Antibody Binding at a Charged Surface of a UspA Family Protein

A surface rich in charged side chains is already well served by water, so a binder must repay the cost of displacing it. That problem arises here on a patch of helix, loop and strand belonging to the target, a nucleotide-binding universal stress UspA family protein from Pseudomonadota. Every structure and binding outcome below is computed rather than measured.

The target sequence is: MYNKILIASALNQGFSDRALAAAKLLVSENGKIIVAHVIEPVNNVVQSFVSKDVESKAYEKIKDLMAERCHDEAVESEILHGQAGREISKYANKIEADCIIIGSHKPGLEDFFLGSTSARVVRYSKCSVHVLR

The starting binder is an antibody Fv: VH: DVQLQESGPSLVKPSQTLSLTCSVTGDSVTSRGWSWIRKFPGNRLEYMGYVAFDGNTYYNPSLKSRISITRDTSKNQYYLDLNSVTTEDTATYYCANKFLSYWGQGTLVTVSA VL: DIVLTQSPATLSVTPGNSVSLSCRASQSVSNYLHWYQQKSHESPRLLIKYASKLMSGIPSRFSGSGSGTDFTLSINSVETEDFGMYFCQQSYGWNYTFGGGTKLEIK

Here is the predicted structure of the unmutated complex.
Amino acid sequence: MYNKILIASALNQGFSDRALAAAKLLVSENGKIIVAHVIEPVNNVVQSFVSKDVESKAYEKIKDLMAERCHDEAVESEILHGQAGREISKYANKIEADCIIIGSHKPGLEDFFLGSTSARVVRYSKCSVHVLR
Amino acid sequence: DVQLQESGPSLVKPSQTLSLTCSVTGDSVTSRGWSWIRKFPGNRLEYMGYVAFDGNTYYNPSLKSRISITRDTSKNQYYLDLNSVTTEDTATYYCANKFLSYWGQGTLVTVSA
Amino acid sequence: DIVLTQSPATLSVTPGNSVSLSCRASQSVSNYLHWYQQKSHESPRLLIKYASKLMSGIPSRFSGSGSGTDFTLSINSVETEDFGMYFCQQSYGWNYTFGGGTKLEIK
């Protein structure tokens, strides 16, 4: 079906499991699945009060969570930096993904409308976008 | 077809650094994750760690202070460095892809004075 | 660490008979359990991935079953080429672990 699927993950377990299950149904026999997480910058004022040690520990936790989400051999992970919607769309173009899987809202927040990240990905992506609720 | 080949010394002295190379053919060293595994005398297998698709490394906690895994995209190789070896590090060392479906032939490294 | 306990340590069998090898995990690994064969002087060979998926090129006399904590590798009608070591390996955590192995030998 698709040769390269990009999953935009906020690292919540429930979404990660459903997104991977969906990708496995949609991916071609020799296709690849890439799970990406975007680390967004903190504002400059907050940045000036964050120690390098705190940043390093936070990055290590993200590495561990990404590794724990990638159980299958067809699955790879990527950590990106920047504005989530923009970086997902740019990365999808860079790797020539033909499908993006993304959630409909921010993890841990129960709201009833499309989050800003998924709205941007749907709006600006050049490939198929599969939005999971 | 992915093929993996280990190379490096077969004898290393205690306290030195064990350094091994894995040459990858049939795939790019940056297209997926790559692992090192070792098999001790007595048939015990130990996963040592891997370098992920994105270049991040993950090391077995029992080795974390001594192990380094790196890669060189221009040579299509990745490397194992194990510092401060003892005779307990005598093993057959294998390179493999991250999910252990492709293995090298293995290279026996003996740590002896 | 997730501990994998294989039993028996050694299994003696006459060719033509069937055997089952056990692997038990110290916690649930879902279906992220894989089986390898290793003959003398060879690299490990992946037989079965995800508990029950037979790899291409592996004889159909091999099969796998189980999920969670209890897993079985079955060999119907053992052939002389099947003798060697068998290992299970979990990929539920990124820090993979292996079982201690079962030696399958001729009776």

Numbering runs sequentially along each chain. Binder residues are marked heavy or light, and each round is compared with the best design so far, called the reference. The first reference is the starting Fv, which the model cannot place on the target with confidence.

Round 1. By the model's reckoning, the heavy K98R + light Y32M variant is a weaker binder than the reference. The changes keep a positive charge in CDR-H3 and remove an aromatic ring from CDR-L1. Neither design docks reliably, so no contact explains the difference.

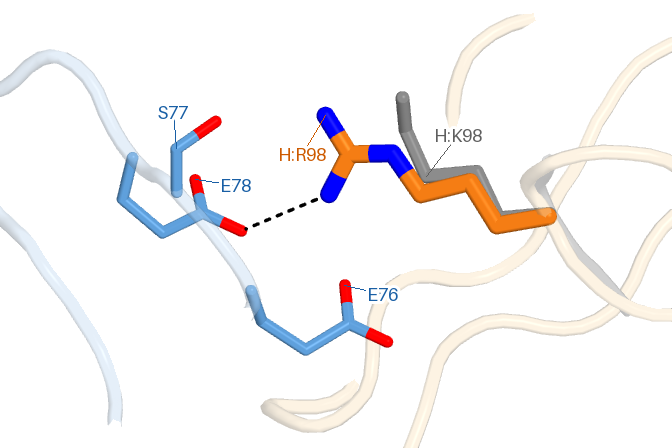
Heavy K98R near target Glu76, Ser77 and Glu78, with the old binder superposed on the new pose; close-ups show old side chains in gray, new ones in orange and target residues in blue. Each close-up shows one of several predicted models, with close polar atoms joined by dashes; the text goes by what most predictions agree on, which may be fewer bonds.

Round 2. Carrying heavy F53N + light Y32N, the binder is predicted to bind worse than the reference. Aromatic rings in CDR-H2 and CDR-L1 give way to small polar amides, and the pose stays uncertain.

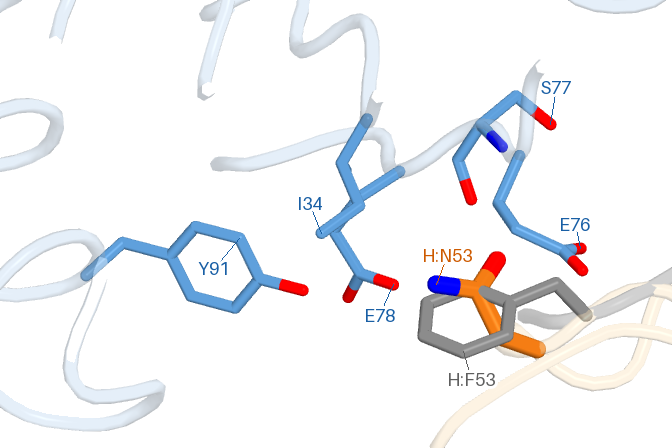
Heavy F53N near target Ile34, Glu76, Glu78 and Tyr91.

Round 3. Taken on its own, light Y32M appears to disfavor binding in the model. A flexible thioether is thus no help to the starting Fv, although without a settled pose the cause is unclear.

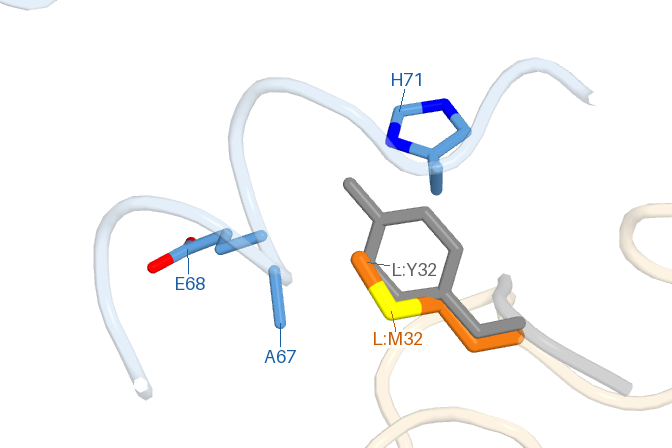
Light Y32M near target Ala67, Glu68 and His71, with the old binder superposed on the new pose.

Round 4. When heavy S101G + light Y32W is applied, predicted binding weakens. CDR-H3 loses a hydroxyl and CDR-L1 gains a larger ring, but there is still no dependable interface to interpret.

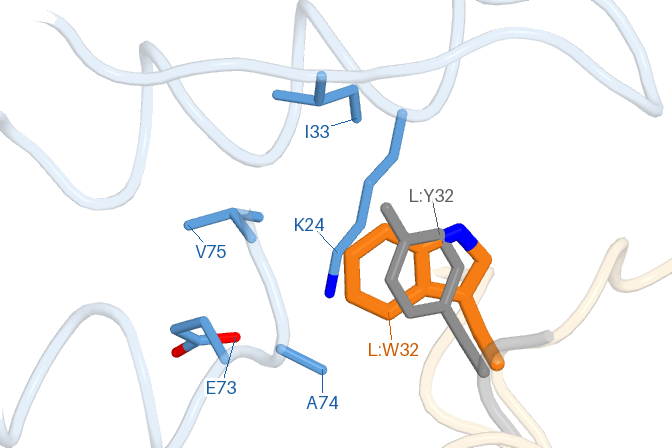
Light Y32W near target Lys24, Ile33 and Glu73, with the old binder superposed on the new pose.

Round 5. The model rates the heavy F53N variant a weaker binder than the reference. The pose remains unresolved, but the isolated change suggests that the phenyl ring offers something an amide cannot. The starting Fv is still the reference.

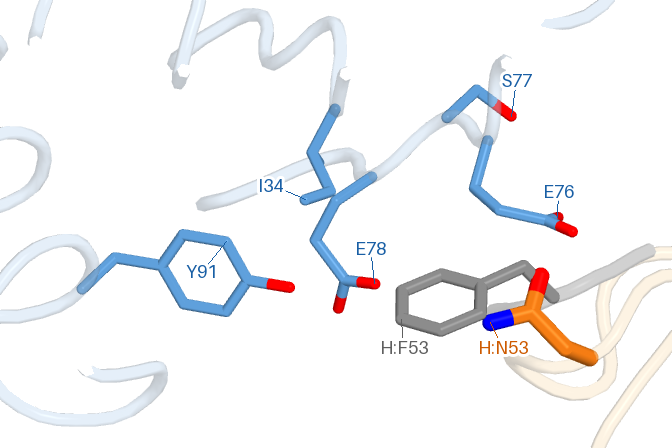
Heavy F53N beside target Ile34, Glu76 and Ser77.

Round 6. Carrying heavy D54I, the binder is predicted to bind far better than the reference. A confident pose emerges, with heavy Ile54 of CDR-H2 resting against target Glu76 and Glu78. An aspartate there would probably be repelled by these carboxylates, whereas isoleucine is uncharged and can lie along their methylene groups. The change is carried forward.

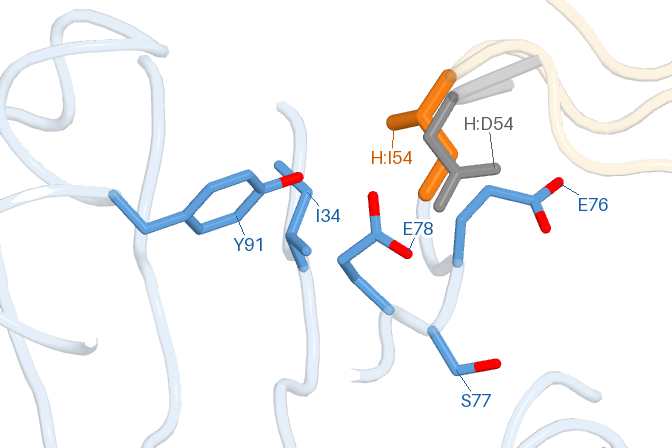
Heavy D54I near target Ile34, Glu76 and Glu78, with the old binder superposed on the new pose.

Round 7. By itself, heavy K98R appears roughly neutral for predicted binding. Arginine preserves the lysine's salt bridge to target Glu76 and adds hydrogen bonds to the backbone of target Cys70 and Val75. Meanwhile heavy Tyr58 loses its hydrogen bond to target Ser77, which may offset the gain. The reference stands.

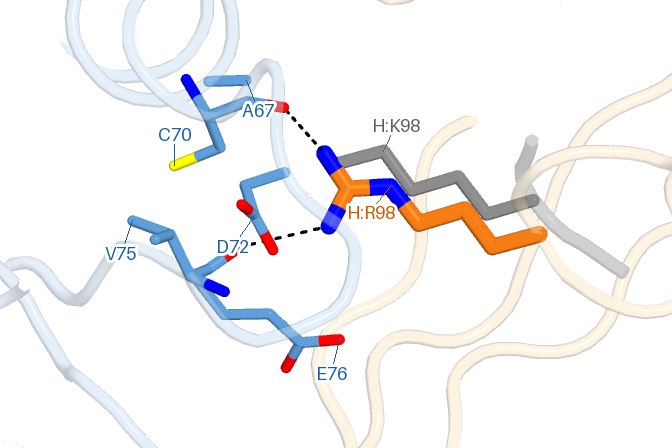
Heavy K98R near target Cys70, Val75 and Glu76.

Round 8. When heavy K98R + light G93K is applied, binding should strengthen, according to the model. Heavy Arg98 keeps the salt bridge to target Glu76, while light Lys93 in CDR-L3 only grazes target Glu68, as the glycine did. Light Ser91 loses a backbone hydrogen bond to target His71, so the contacts do not explain the improvement. Since heavy K98R alone is neutral, the lysine probably contributes, perhaps through longer-range attraction to the acidic surface. Both changes enter the reference.

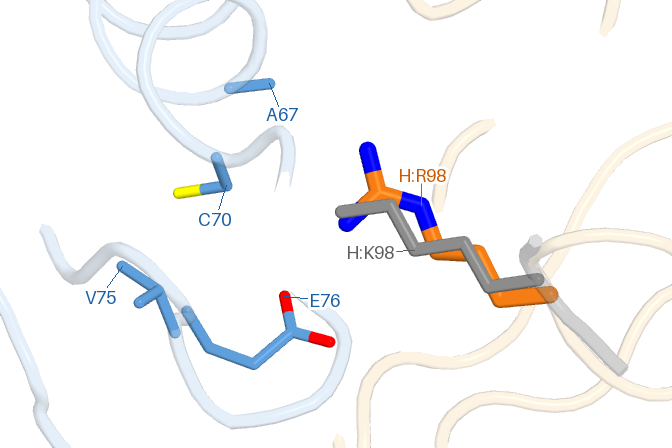
Heavy K98R near target Ala67, Cys70, Val75 and Glu76.

Round 9. By the model's reckoning, the heavy F53L variant is a weaker binder than the reference. Heavy Phe53 spreads across target Lys32, Ile34, Ala74, Val75 and Glu76, whereas leucine retains only Glu76. Its neighbors also shift: heavy Ile54 trades target Glu76 for Tyr91, and heavy Arg32 approaches the like charge of target Lys32. Together with round 5, this suggests that the position needs a broad ring and that hydrophobicity alone is insufficient.

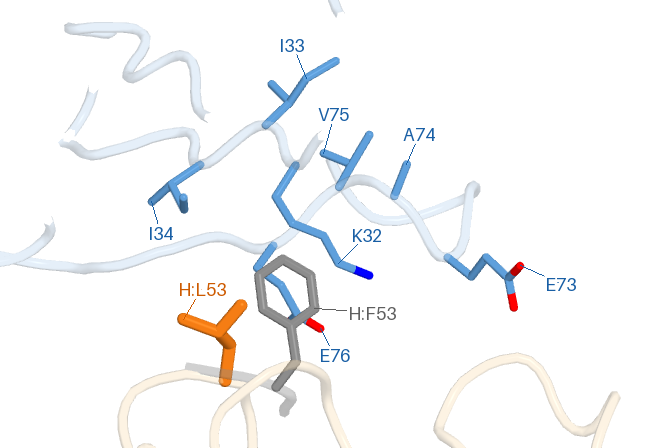
Heavy F53L near target Lys32, Ile34, Ala74, Val75 and Glu76.

Round 10. With heavy I54H + heavy N97R, the binder is expected to bind worse than the reference. Heavy His54 hydrogen-bonds to the backbone of target Ser77 and still meets Glu78, but no longer lies against Glu76. In CDR-H3, heavy Arg97 replaces the asparagine's hydrogen bond to target Glu73 with a salt bridge. However, heavy Arg32 loses its packing on target Glu73 and nears target Lys32, which heavy Phe53 releases. The new polar contacts seem not to repay this disturbance, though neither change can be blamed individually.

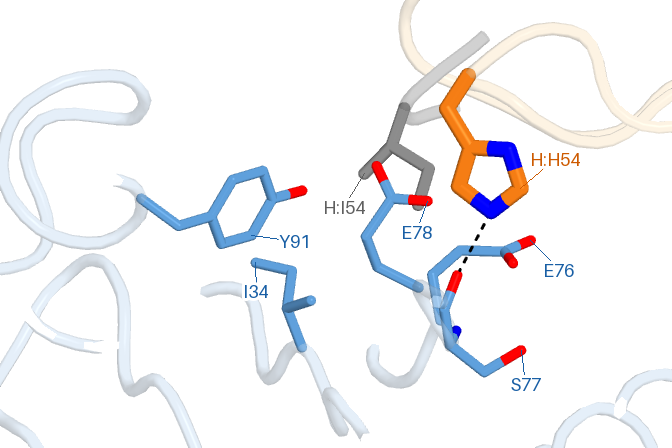
Heavy I54H near target Glu76, Ser77 and Glu78.

Round 11. Taken as a pair, heavy F53N + light Y32R appears to disfavor binding strongly in the model. The changes remove the ring that covers the target's strands and the ring that rests on target His71, and the complex can no longer be placed confidently. Earlier rounds make the loss of heavy Phe53 a plausible cause, but the arginine may share responsibility.

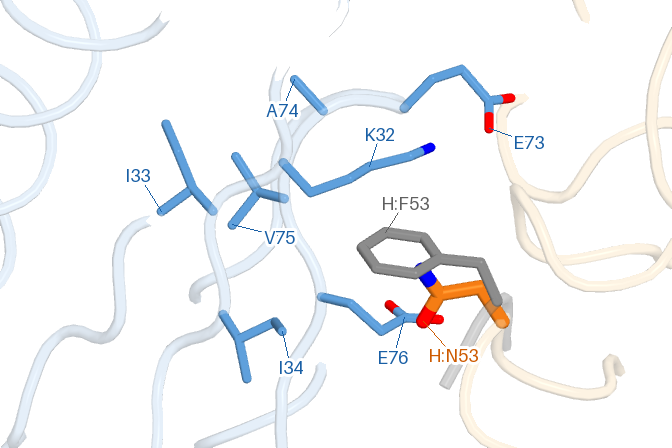
Heavy F53N near target Lys32, Ile34 and Glu76.

Round 12. When heavy R98Y is applied, predicted binding weakens sharply. Tyrosine cannot reproduce the arginine's salt bridge to target Glu76, and no reliable pose survives. Because lysine and arginine perform alike here, positive charge is probably the essential property, although the ring may also fit poorly.

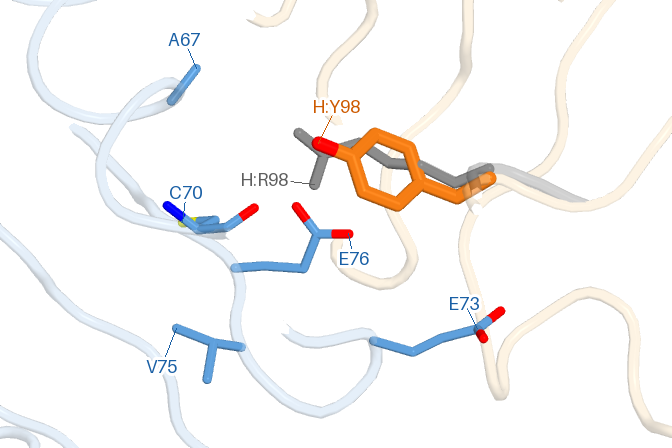
Heavy R98Y near target Cys70, Val75 and Glu76, with the variant superposed on the earlier pose.

Round 13. The model judges the light Y32F variant about as good a binder as the reference. Phenylalanine sits against target His71 as tyrosine does, so the hydroxyl seems dispensable. Elsewhere, a salt bridge between heavy Lys64 and target Glu60 disappears without evident cost. The reference is unchanged.

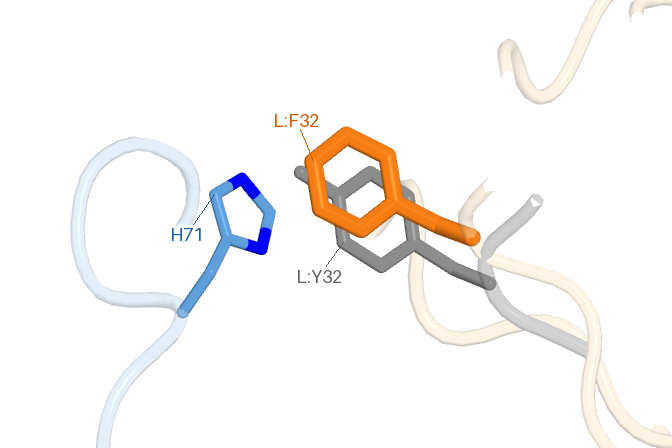
Light Y32F beside target His71.

Round 14. Carrying heavy G33E + heavy R98L, the binder is predicted to bind far worse than the reference. Heavy Gly33 in CDR-H1 lies at the fringe of target Glu73 and Glu76, so glutamate would bring negative charge toward them just as leucine abolishes the salt bridge to Glu76. Either change could account for the resulting lack of a credible pose.

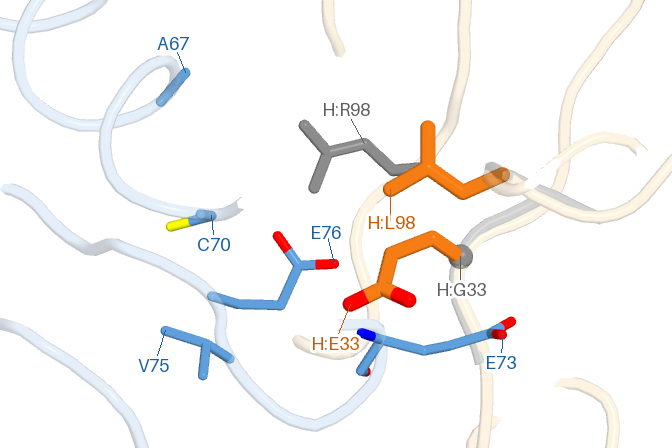
Heavy G33E + heavy R98L near target Glu73 and Glu76, with the variant superposed on the earlier pose.

Round 15. Taken on its own, heavy Y58T appears to disfavor modelled binding. The tyrosine of CDR-H2 lies against Lys63 and Ala67 on the target helix, while the shorter threonine scarcely reaches Lys63. The backbone hydrogen bond from heavy Thr57 to target Lys63 also goes, as does the heavy Lys64 salt bridge. Heavy Phe99 gains contact with target Cys70, apparently too little to make up for the ring.

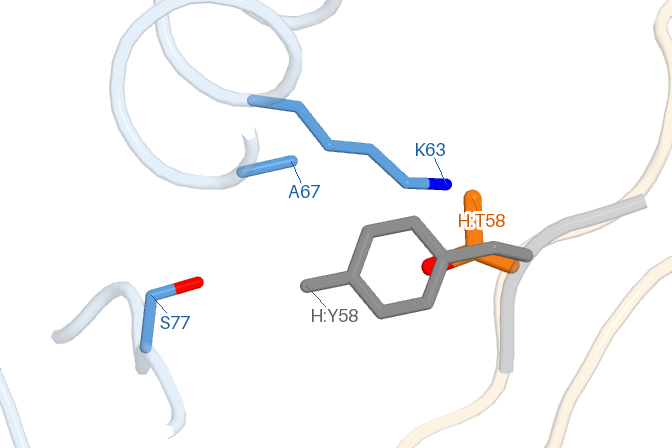
Heavy Y58T near target Lys63, Ala67 and Ser77.

Round 16. When heavy A52G + light Y32M is applied, the computed interaction strengthens. Heavy Gly52 gives up most of the alanine's contact with target Glu76, and light Met32 takes over the tyrosine's place against target His71. Heavy Asn56 switches its hydrogen bond from target Glu78 to Glu76, and light Trp94 settles onto target Glu68, while light Tyr50 loses a hydrogen bond to the backbone of target His71. Removing the methyl group may let CDR-H2 reseat, but neither change is tested alone in this background. Both are carried forward, including the methionine that fares poorly in the starting Fv.

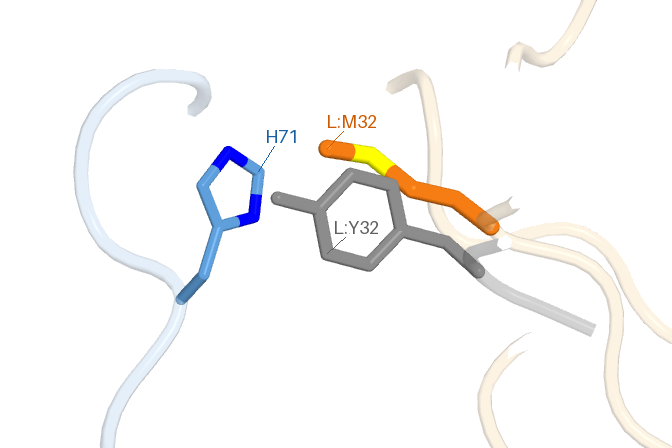
Light Y32M beside target His71.

Round 17. By the model's reckoning, the heavy I54G + heavy N56F variant is a far weaker binder than the reference. Glycine cannot supply the isoleucine's packing against target Ile34, Glu76 and Glu78. Phenylalanine cannot make the asparagine's hydrogen bonds to target Glu76 and the backbone of Ser77. The pose becomes uncertain, and the effects cannot be separated.

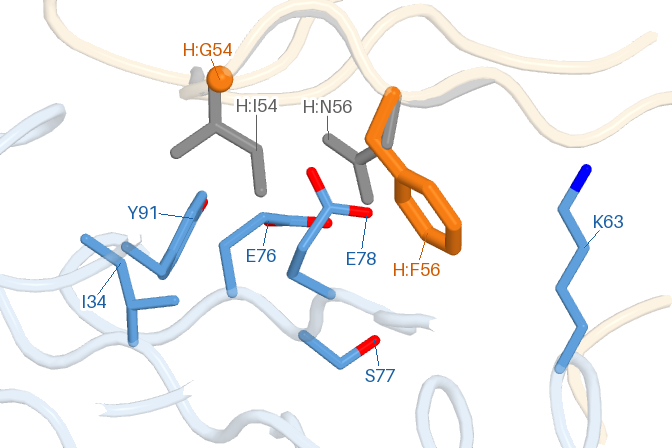
Heavy I54G + heavy N56F near target Ile34, Glu76, Ser77 and Glu78, with the variant superposed on the earlier pose.

The best design overall is that of round 16, which carries heavy A52G + D54I + K98R and light Y32M + G93K. It has a confidently modelled interface and is predicted to bind far better than the starting Fv.

Its sequence is: VH: DVQLQESGPSLVKPSQTLSLTCSVTGDSVTSRGWSWIRKFPGNRLEYMGYVGFIGNTYYNPSLKSRISITRDTSKNQYYLDLNSVTTEDTATYYCANRFLSYWGQGTLVTVSA VL: DIVLTQSPATLSVTPGNSVSLSCRASQSVSNMLHWYQQKSHESPRLLIKYASKLMSGIPSRFSGSGSGTDFTLSINSVETEDFGMYFCQQSYKWNYTFGGGTKLEIK

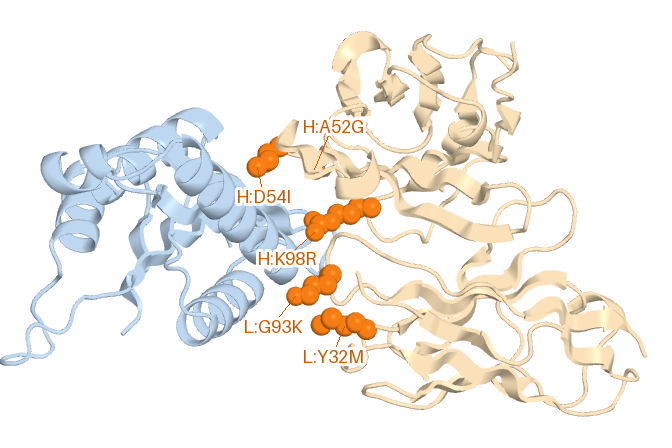
The final complex, with the target in pale blue, the binder in pale orange and side chains that differ from the start as orange spheres.

The predictions favor a binder organized around target Glu76. They call for a positive partner at heavy 98, a broad ring at heavy 53 over the adjoining strands, and an uncharged, nonpolar side chain such as isoleucine at heavy 54. In the best design, heavy Asn56 also hydrogen-bonds to this glutamate, beside a compact heavy Gly52.

On the target helix, the predictions prefer tyrosine to threonine at heavy 58, against Lys63 and Ala67, while light Lys93 and light Trp94 cover Glu68. In the target loop, Glu73 is met by heavy Arg32 and heavy Asn97, and heavy Phe99 lies across His71 to Glu73. Target His71 also accommodates tyrosine, phenylalanine or methionine at light 32.

The predictions argue against placing acidic residues next to the target's glutamates, removing the charge at heavy 98, or shrinking the side chains at heavy 53 and 58. They also suggest that a new salt bridge or hydrogen bond is a poor bargain if it disturbs the packing around it.